The target is a 2'-5' RNA ligase family protein from Sphingomonadales: MDPSPAPLRTPPAPFIVTAELPEDIFAWSNGLRAEHFPPERNWLKAHVTLFHSFAPSLRDELPRFLARMAGEFAPPRAQVNGLMDLGQGTALAIRSSQMLAVRDMIAEHFWDMLTKQDQGGKLLHITIQNKVDRKTALALQQQLAPRLSLRDFAFTGLGLHIYRNPHWEAVGVWKFRGKHSA

The starting binder was a 126-residue nanobody: QVQLVESGGGLVQAGGSLRLSCAASGNSFEILSMGWYRQTPGSQRELVATISAENGNFAGNTNYVDSVKGRFTISGDNAKNTVYLQMSSLKPEDTAVYYCNLKLIHRSNGVTLYYWGQGTQVTVSS

Modelled complex:
């Protein structure tokens, strides 16, 4: 089997791990993102990031471990329960002790491989606006807060992506199909 | 993670009183303000009352929507991270689901967050 020639000037690309949203939460939150995220900067769809950067050397082990976790656990229950001020943007805040428990197991397994950012505490969120001025961000938060209500859902799976600035290249998705509550 | 628990709702006759409470549980945050909103079916959520915190203590300003001034009082208990809405002289138009809202700053990363609870039903019969 011949190795393919490596592209010149392409640096090794890190992996990103996401918690996958059900269709109703995705459609709703992505609609808010389409409305409020500057269109010239809106390269991604609504998403929940669990880990921002895993080294490319984990290309074999990381997907296997994510598949194992997804196969072991039932869909983690979650709730959109607030807004997060990003300074120059806004995110929907998510409460999920079950998803954080799954994240903690992944983090423990790969602890020495995590960046400082990914070793820190995690506030689950869906960014719906970023890269706007401060007044625009505050205005959205004031407009949106009295119109939102709690939304219960369950995460559908774990996603894996390669960072290809400014886009993400999808690698795989593993649906939660297990029996255990995390 | 932060959780808000509202209680104290129920059925009351016009002219009566109720006291709502909302406790914020969790750690590693500083409360900036808490308040109450209410909503009837088919309408947007309306501000009722807010109380701000200074240095983590409920000693700041209170604000009320005009329709409840003189009848409702918001107060806080710093030790319990709890706010109360004392509702007096209740009218049928006060019937709504009452939602507690919390604005806080997370100590470890300085991030400001807004949370809201599940709500508690208040029904005022004539």
């Amino acid at each position: 089997m011949d190795p393919s020639p490596a592209p010149l000037r392409t640096p090794p690309a890190p992996f990103i791990v996401t918690a996958e949203l059900p269709e109703d939460i995705f459609a709703w939150s992505n609609g808010l993102r389409a409305e409020h995220f500057p269109p010239e900067r809106n390269w991604l769809k609504a998403h929940v990031t669990l880990f921002h950067s895993f080294a490319p050397s984990l290309r074999d082990e990381l997907p296997r471990f994510l598949a194992r976790m997804a196969g072991e656990f039932a869909p983690p229950r979650a709730q959109v329960n607030g807004l997060m001020d990003l300074g120059q943007g806004t995110a929907l805040a998510i409460r999920s002790s079950q998803m954080l428990a799954v994240r903690d197991m992944i983090a423990e397994h790969f602890w020495d491989m995590l960046t400082k950012q990914d070793q820190g505490g995690k506030l689950l969120h869906i960014t719906i606006q970023n890269k706007v001025d401060r007044k625009t961000a505050l205005a959205l938060q004031q407009q949106l807060a009295p119109r939102l209500s709690l939304r219960d859902f369950a995460f559908t799976g774990l996603g894996l992506h390669i960072y290809r600035n400014p886009h993400w290249e999808a690698v795989g998705v593993w649906k939660f199909r297990g029996k255990h509550s995390a | 993670q932060v959780q808000l628990v509202e209680s104290g709702g129920g059925l009351v006759q016009a002219g009566g009183s109720l006291r709502l409470s909302c406790a914020a549980s969790g750690n590693s945050f500083e409360i900036l303000s808490m308040g109450w909103y209410r909503q009837t079916p088919g309408s947007q959520r309306e501000l009722v009352a807010t109380i701000s915190a200074e240095n983590g203590n409920f000693a700041g300003n209170t604000n009320y929507v005009d329709s409840v001034k003189g009848r409702f009082t918001i107060s806080g208990d710093n030790a319990k991270n709890t706010v109360y809405l004392q509702m007096s002289s209740l009218k049928p138009e006060d019937t709504a689901v009452y939602y507690c809202n919390l604005k806080l700053i997370h100590r470890s990363n300085g991030v400001t967050l807004y949370y809201w609870g599940q709500g508690t039903q208040v029904t005022v019969s004539s």

Numbering is sequential along each chain and follows no antibody scheme. Nothing here was measured: all structures and effects on binding are predictions.

The site centred on a target strand running through N81, G82, L83, M84 and D85. The binder's CDR3 and the framework just after it lay alongside, with T112, Y114 and W116 forming backbone hydrogen bonds to target D85, L83 and N81, respectively. Side chains alternate between the faces of a strand, so neighbouring binder positions met different surroundings. Each variant was compared with the reference, the best design so far, initially the starting nanobody.

## Variant 1: T112K/L113I/Y115R

In the reference, binder T112 paired with target D85, L113 rested on target M84, and Y115 lay against target N81. Together, these substitutions gave a far worse predicted binder. No reliable binding arrangement emerged, and the effects of the new positive charges and the altered branching could not be separated.

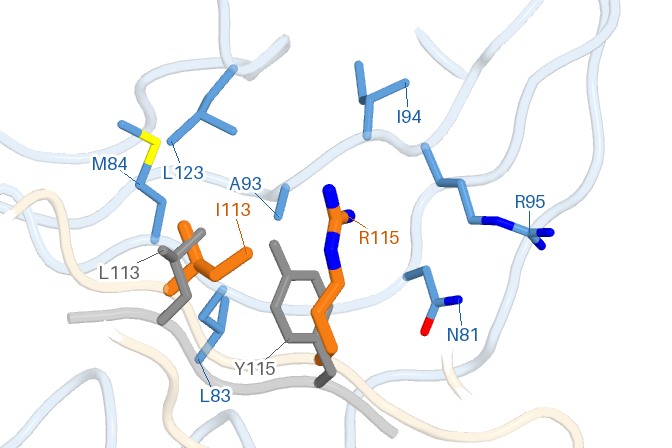
L113I and Y115R are shown near target N81, M84 and R95, with old side chains in gray, new ones in orange and target residues in blue. These views use one predicted model apiece and draw its polar contacts as dashes; some don't hold up in repeat predictions, and the text doesn't count them.

## Variant 2: V111I

Binder V111, here lengthened by one carbon, touched target M84. The variant was predicted to perform on par with the reference and was not kept. Isoleucine touched the same methionine, suggesting that the extra carbon fitted but added little.

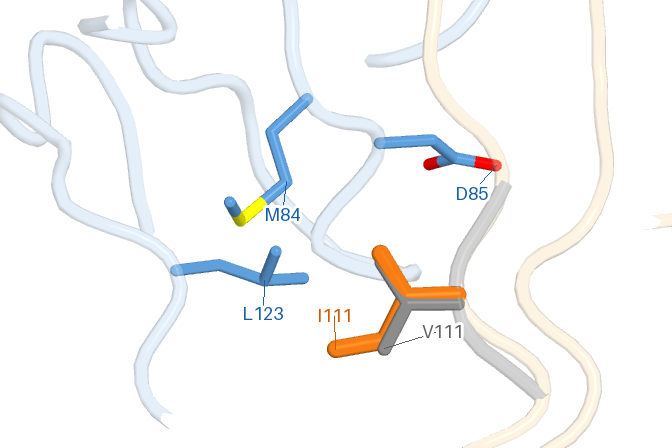
V111I is shown with target M84, D85 and L123.

## Variant 3: Y115R

This time the tyrosine against target N81 was replaced alone. Calculations indicated that Y115R strongly disfavored complex formation. The binder could not be placed with confidence, perhaps because a charged, flexible side chain was a poor replacement for the ring's packing surface. This substitution could have sufficed to spoil variant 1.

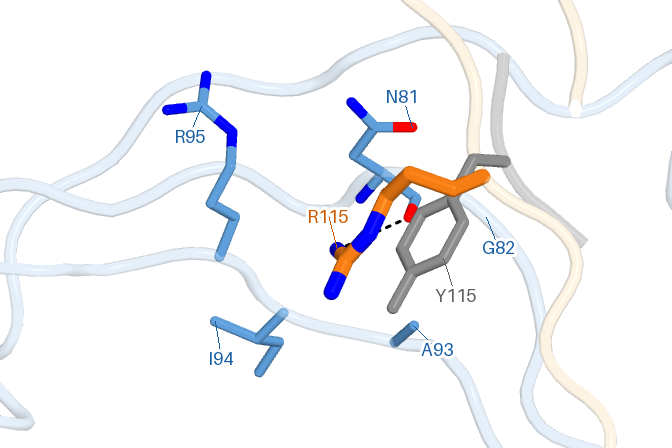
Y115R is shown with target N81, G82 and R95.

## Variant 4: Y114T

Binder Y114 paired with the backbone of target L83, packed against L83 and Q141, and hydrogen-bonded to Q141. Y114T was expected to be a much poorer binder. Its contacts were unresolved, but threonine was probably too short to cover the surface the ring had reached.

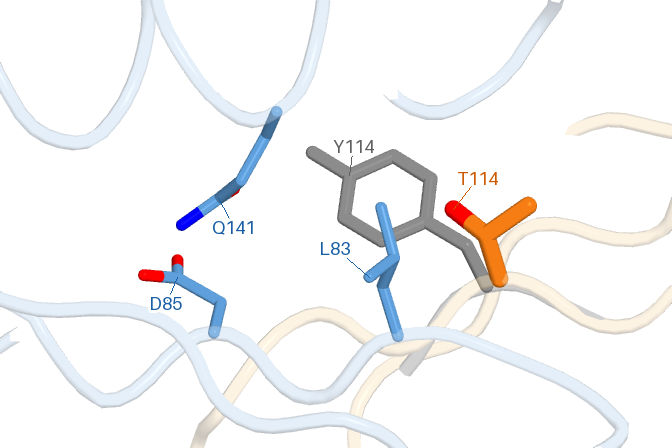
Y114T is laid onto the reference pose beside target L83, D85 and Q141.

## Variant 5: S108I

Binder S108, in CDR3, had no consistent contact with the target. S108I left predicted binding essentially unchanged, and serine stayed. Isoleucine found no lasting partner either, and added hydrophobic surface generally helps only when binding buries it.

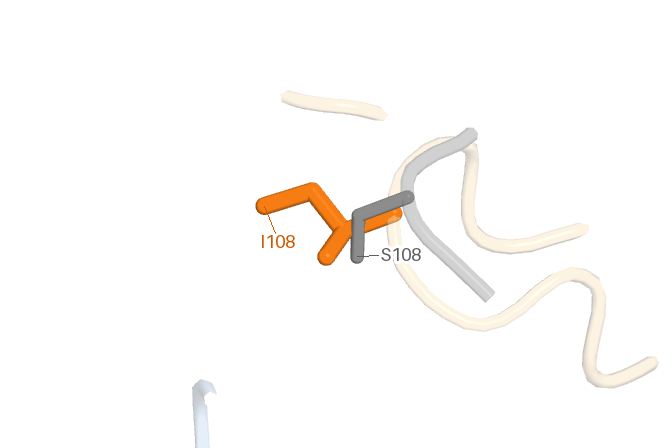
S108I is shown with no target residue near enough to draw.

## Variant 6: N109F/L113S/Y114S

Binder N109 grazed target L123, while L113 covered target M84 and Y114 met target L83 and Q141. The combination produced a far worse binder in the calculations, with no dependable pose. Trading large side chains for serines plausibly removed important packing, although no substitution was isolated.

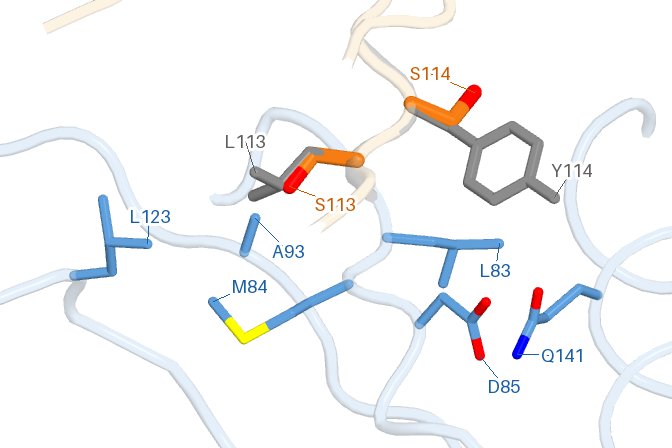
L113S and Y114S are laid onto the reference pose near target L83, M84 and Q141.

## Variant 7: L113W

Tryptophan replaced the binder leucine that rested on target M84. The variant was predicted to perform far worse than the reference. No convincing complex formed in the model; the indole may have been too bulky to fit while the neighbouring backbones stayed paired.

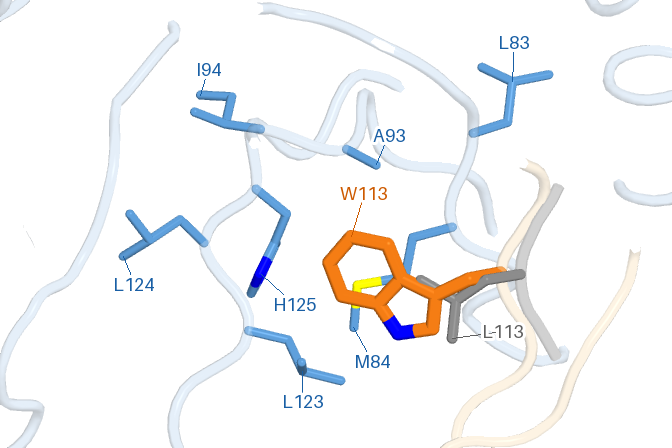
L113W is shown with target M84, A93 and L123.

## Variant 8: N109R

Binder N109 made only glancing contact with target L123. Calculations indicated that N109R favored complex formation, and it became the reference. Arginine lay against L123 and hydrogen-bonded to the backbone of target G121, although binder Q3 lost its contact with target R95. The longer side chain probably helped by reaching a loop that asparagine could hardly engage.

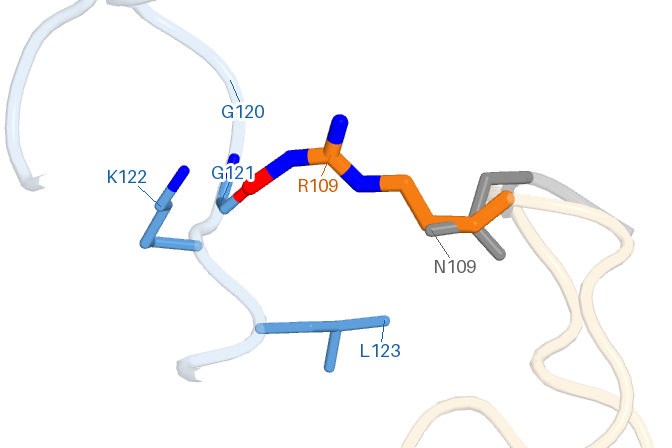
N109R is shown with target G121, K122 and L123.

## Variant 9: Y115R

With R109 in place, binder Y115 still lay against target N81. Substituting arginine again gave a much poorer expected binder. R115 hydrogen-bonded to the N81 backbone, but binder W116 exchanged its backbone pairing with N81 for a different hydrogen bond and lost its hold on target A145. The new bond apparently could not repay the disturbance next door.

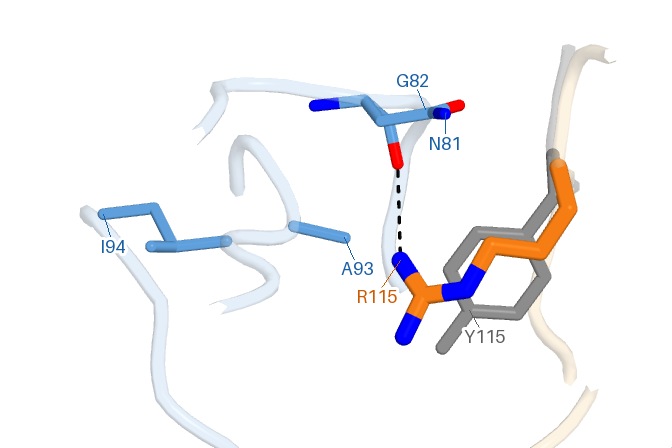
Y115R is shown with target N81, G82 and A93.

## Variant 10: Y114T

In the R109 reference, binder Y114 both paired with and leaned on target L83. Y114T greatly weakened predicted binding and left the pose uncertain. The added loop contact evidently did not make up for a short side chain at 114.

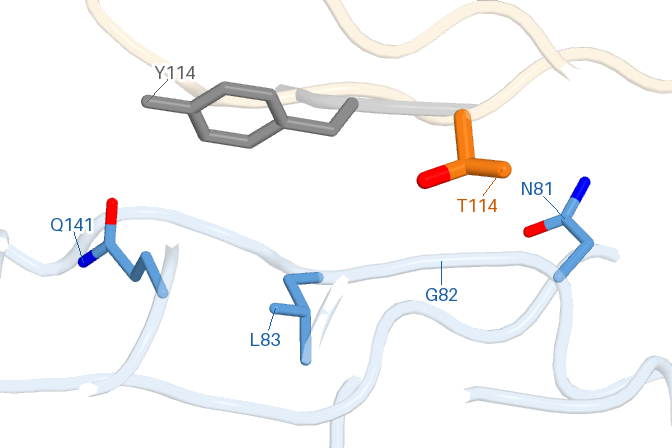
Y114T is shown with target G82, L83 and Q141.

## Variant 11: R109K/L113R/Y115F

Binder R109 engaged target G121 and L123, L113 touched target M84, and Y115 touched target N81. The result was a far worse predicted binder whose contacts could not be assigned. Placing a charge against M84 was a plausible cause, but the more conservative substitutions could be neither blamed nor cleared.

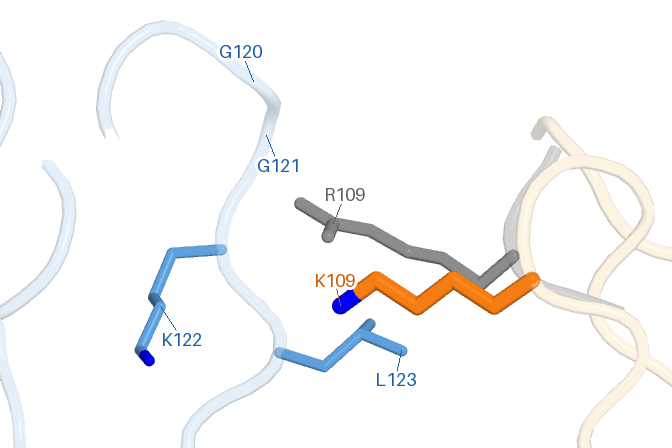
R109K is laid onto the reference pose beside target G121, K122 and L123.

## Variant 12: Y114F

This substitution removed only the hydroxyl from the binder tyrosine on target L83. The variant was predicted to outperform the reference and replaced it, carrying R109 along. Phenylalanine preserved both the pairing and the packing with L83. Elsewhere, binder R45 gained a backbone hydrogen bond with target P146, while binder Q118 lost contact with target L150. The hydroxyl seemed dispensable, and its removal may have let the framework settle differently.

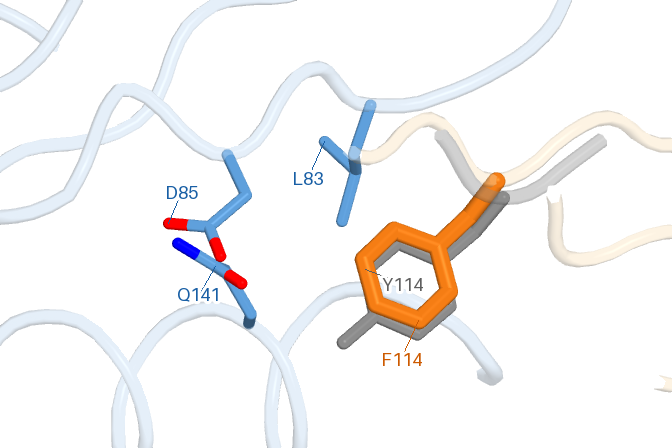
Y114F is shown with target L83, D85 and Q141.

## Variant 13: R109H/L113V/F114M

In the latest reference, binder R109 lay on target L123, L113 on M84, and F114 on L83. Calculations indicated that the combination favored complex formation, so all three substitutions were carried forward.

H109 hydrogen-bonded to the target G121 backbone and contacted G121 and L123, while V113 retained the contact with M84. M114 kept the backbone pairing and packed against target G82, L83 and A145. Flexible methionine may have followed this surface better than a rigid ring, but the gain could be credited only to the set.

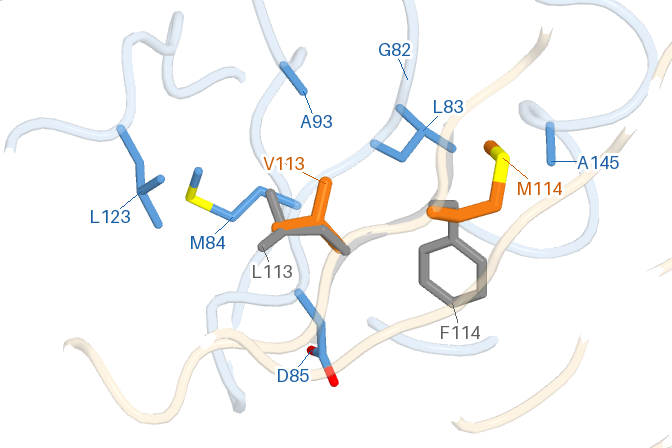
F114M and L113V are shown with target G82, L83, M84 and A145.

## Variant 14: Y115M

Binder Y115 continued to rest on target N81. Y115M was computed to be roughly neutral, and tyrosine was retained. Methionine only brushed target N81 and G82, while binder V111 picked up a contact with target L123. A ring therefore seemed unnecessary here, suggesting that arginine's charge or shape had caused its earlier losses.

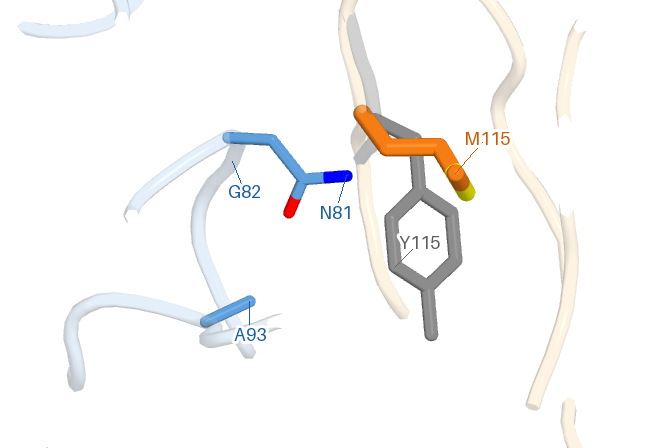
Y115M is shown with target N81, G82 and A93.

## Variant 15: M114T

Binder M114 spanned target G82, L83 and A145. M114T sharply weakened modelled binding. Threonine preserved the backbone bond to L83 but lost the packing. Binder Q44 also parted from target P146 and R147, and binder R45 lost its backbone bond with P146. Strand pairing alone thus appeared insufficient, and a larger side chain at 114 probably helped seat the framework too.

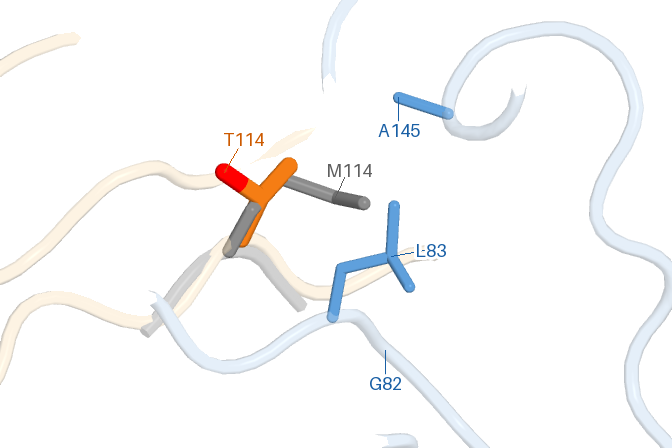
M114T is shown with target G82, L83 and A145.

## Variant 16: H106I/V111R/V113F

Binder H106 touched target L123, while V111 and V113 both met target M84. The variant was predicted to perform far worse than the reference. Yet I106 still touched L123, R111 kept M84 and added packing and a hydrogen bond to target L86, and F113 reached target M84, A93 and L123. These contacts did not explain the loss. Crowding at 113 would agree with L113W, but was not isolated here.

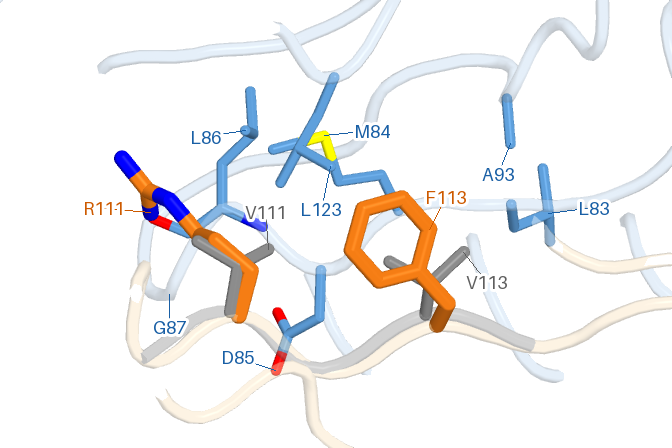
V111R and V113F are shown with target M84, L86, A93 and L123.

## The resulting design

The best design was variant 13, which differed from the start by N109H/L113V/Y114M: QVQLVESGGGLVQAGGSLRLSCAASGNSFEILSMGWYRQTPGSQRELVATISAENGNFAGNTNYVDSVKGRFTISGDNAKNTVYLQMSSLKPEDTAVYYCNLKLIHRSHGVTVMYWGQGTQVTVSS

It was predicted to bind far better than the starting nanobody, and its interface was modelled with confidence.

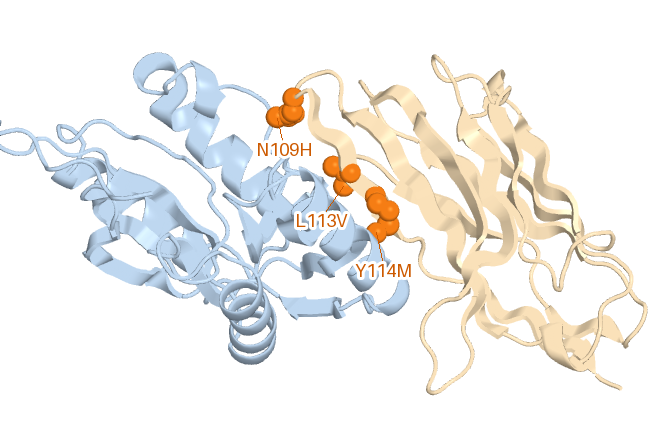
The whole final complex is shown with the target in pale blue, the binder in pale orange and the side chains changed from the start as orange spheres.

## What the target wants

The predictions favored a binder that paired its backbone with target N81, L83 and D85 through positions 116, 114 and 112. Framework residues supported this pairing, with Q44, R45 and W116 meeting the target stretch from A145 to L148, though none was varied.

Binder position 114 did best with a sizeable nonpolar side chain, phenylalanine or methionine. Position 113 suited a modest aliphatic one, leucine or valine, against target M84, and 111 accepted valine or isoleucine. At 109, the favored designs carried arginine or histidine, able to lie on target L123 and hydrogen-bond to the G121 backbone. Position 115 accepted uncharged tyrosine or methionine.

The predictions argued against threonine at 114, tryptophan at 113 and arginine at 115, and gave no reward for a hydrophobic residue at 108, where it found nothing to cover.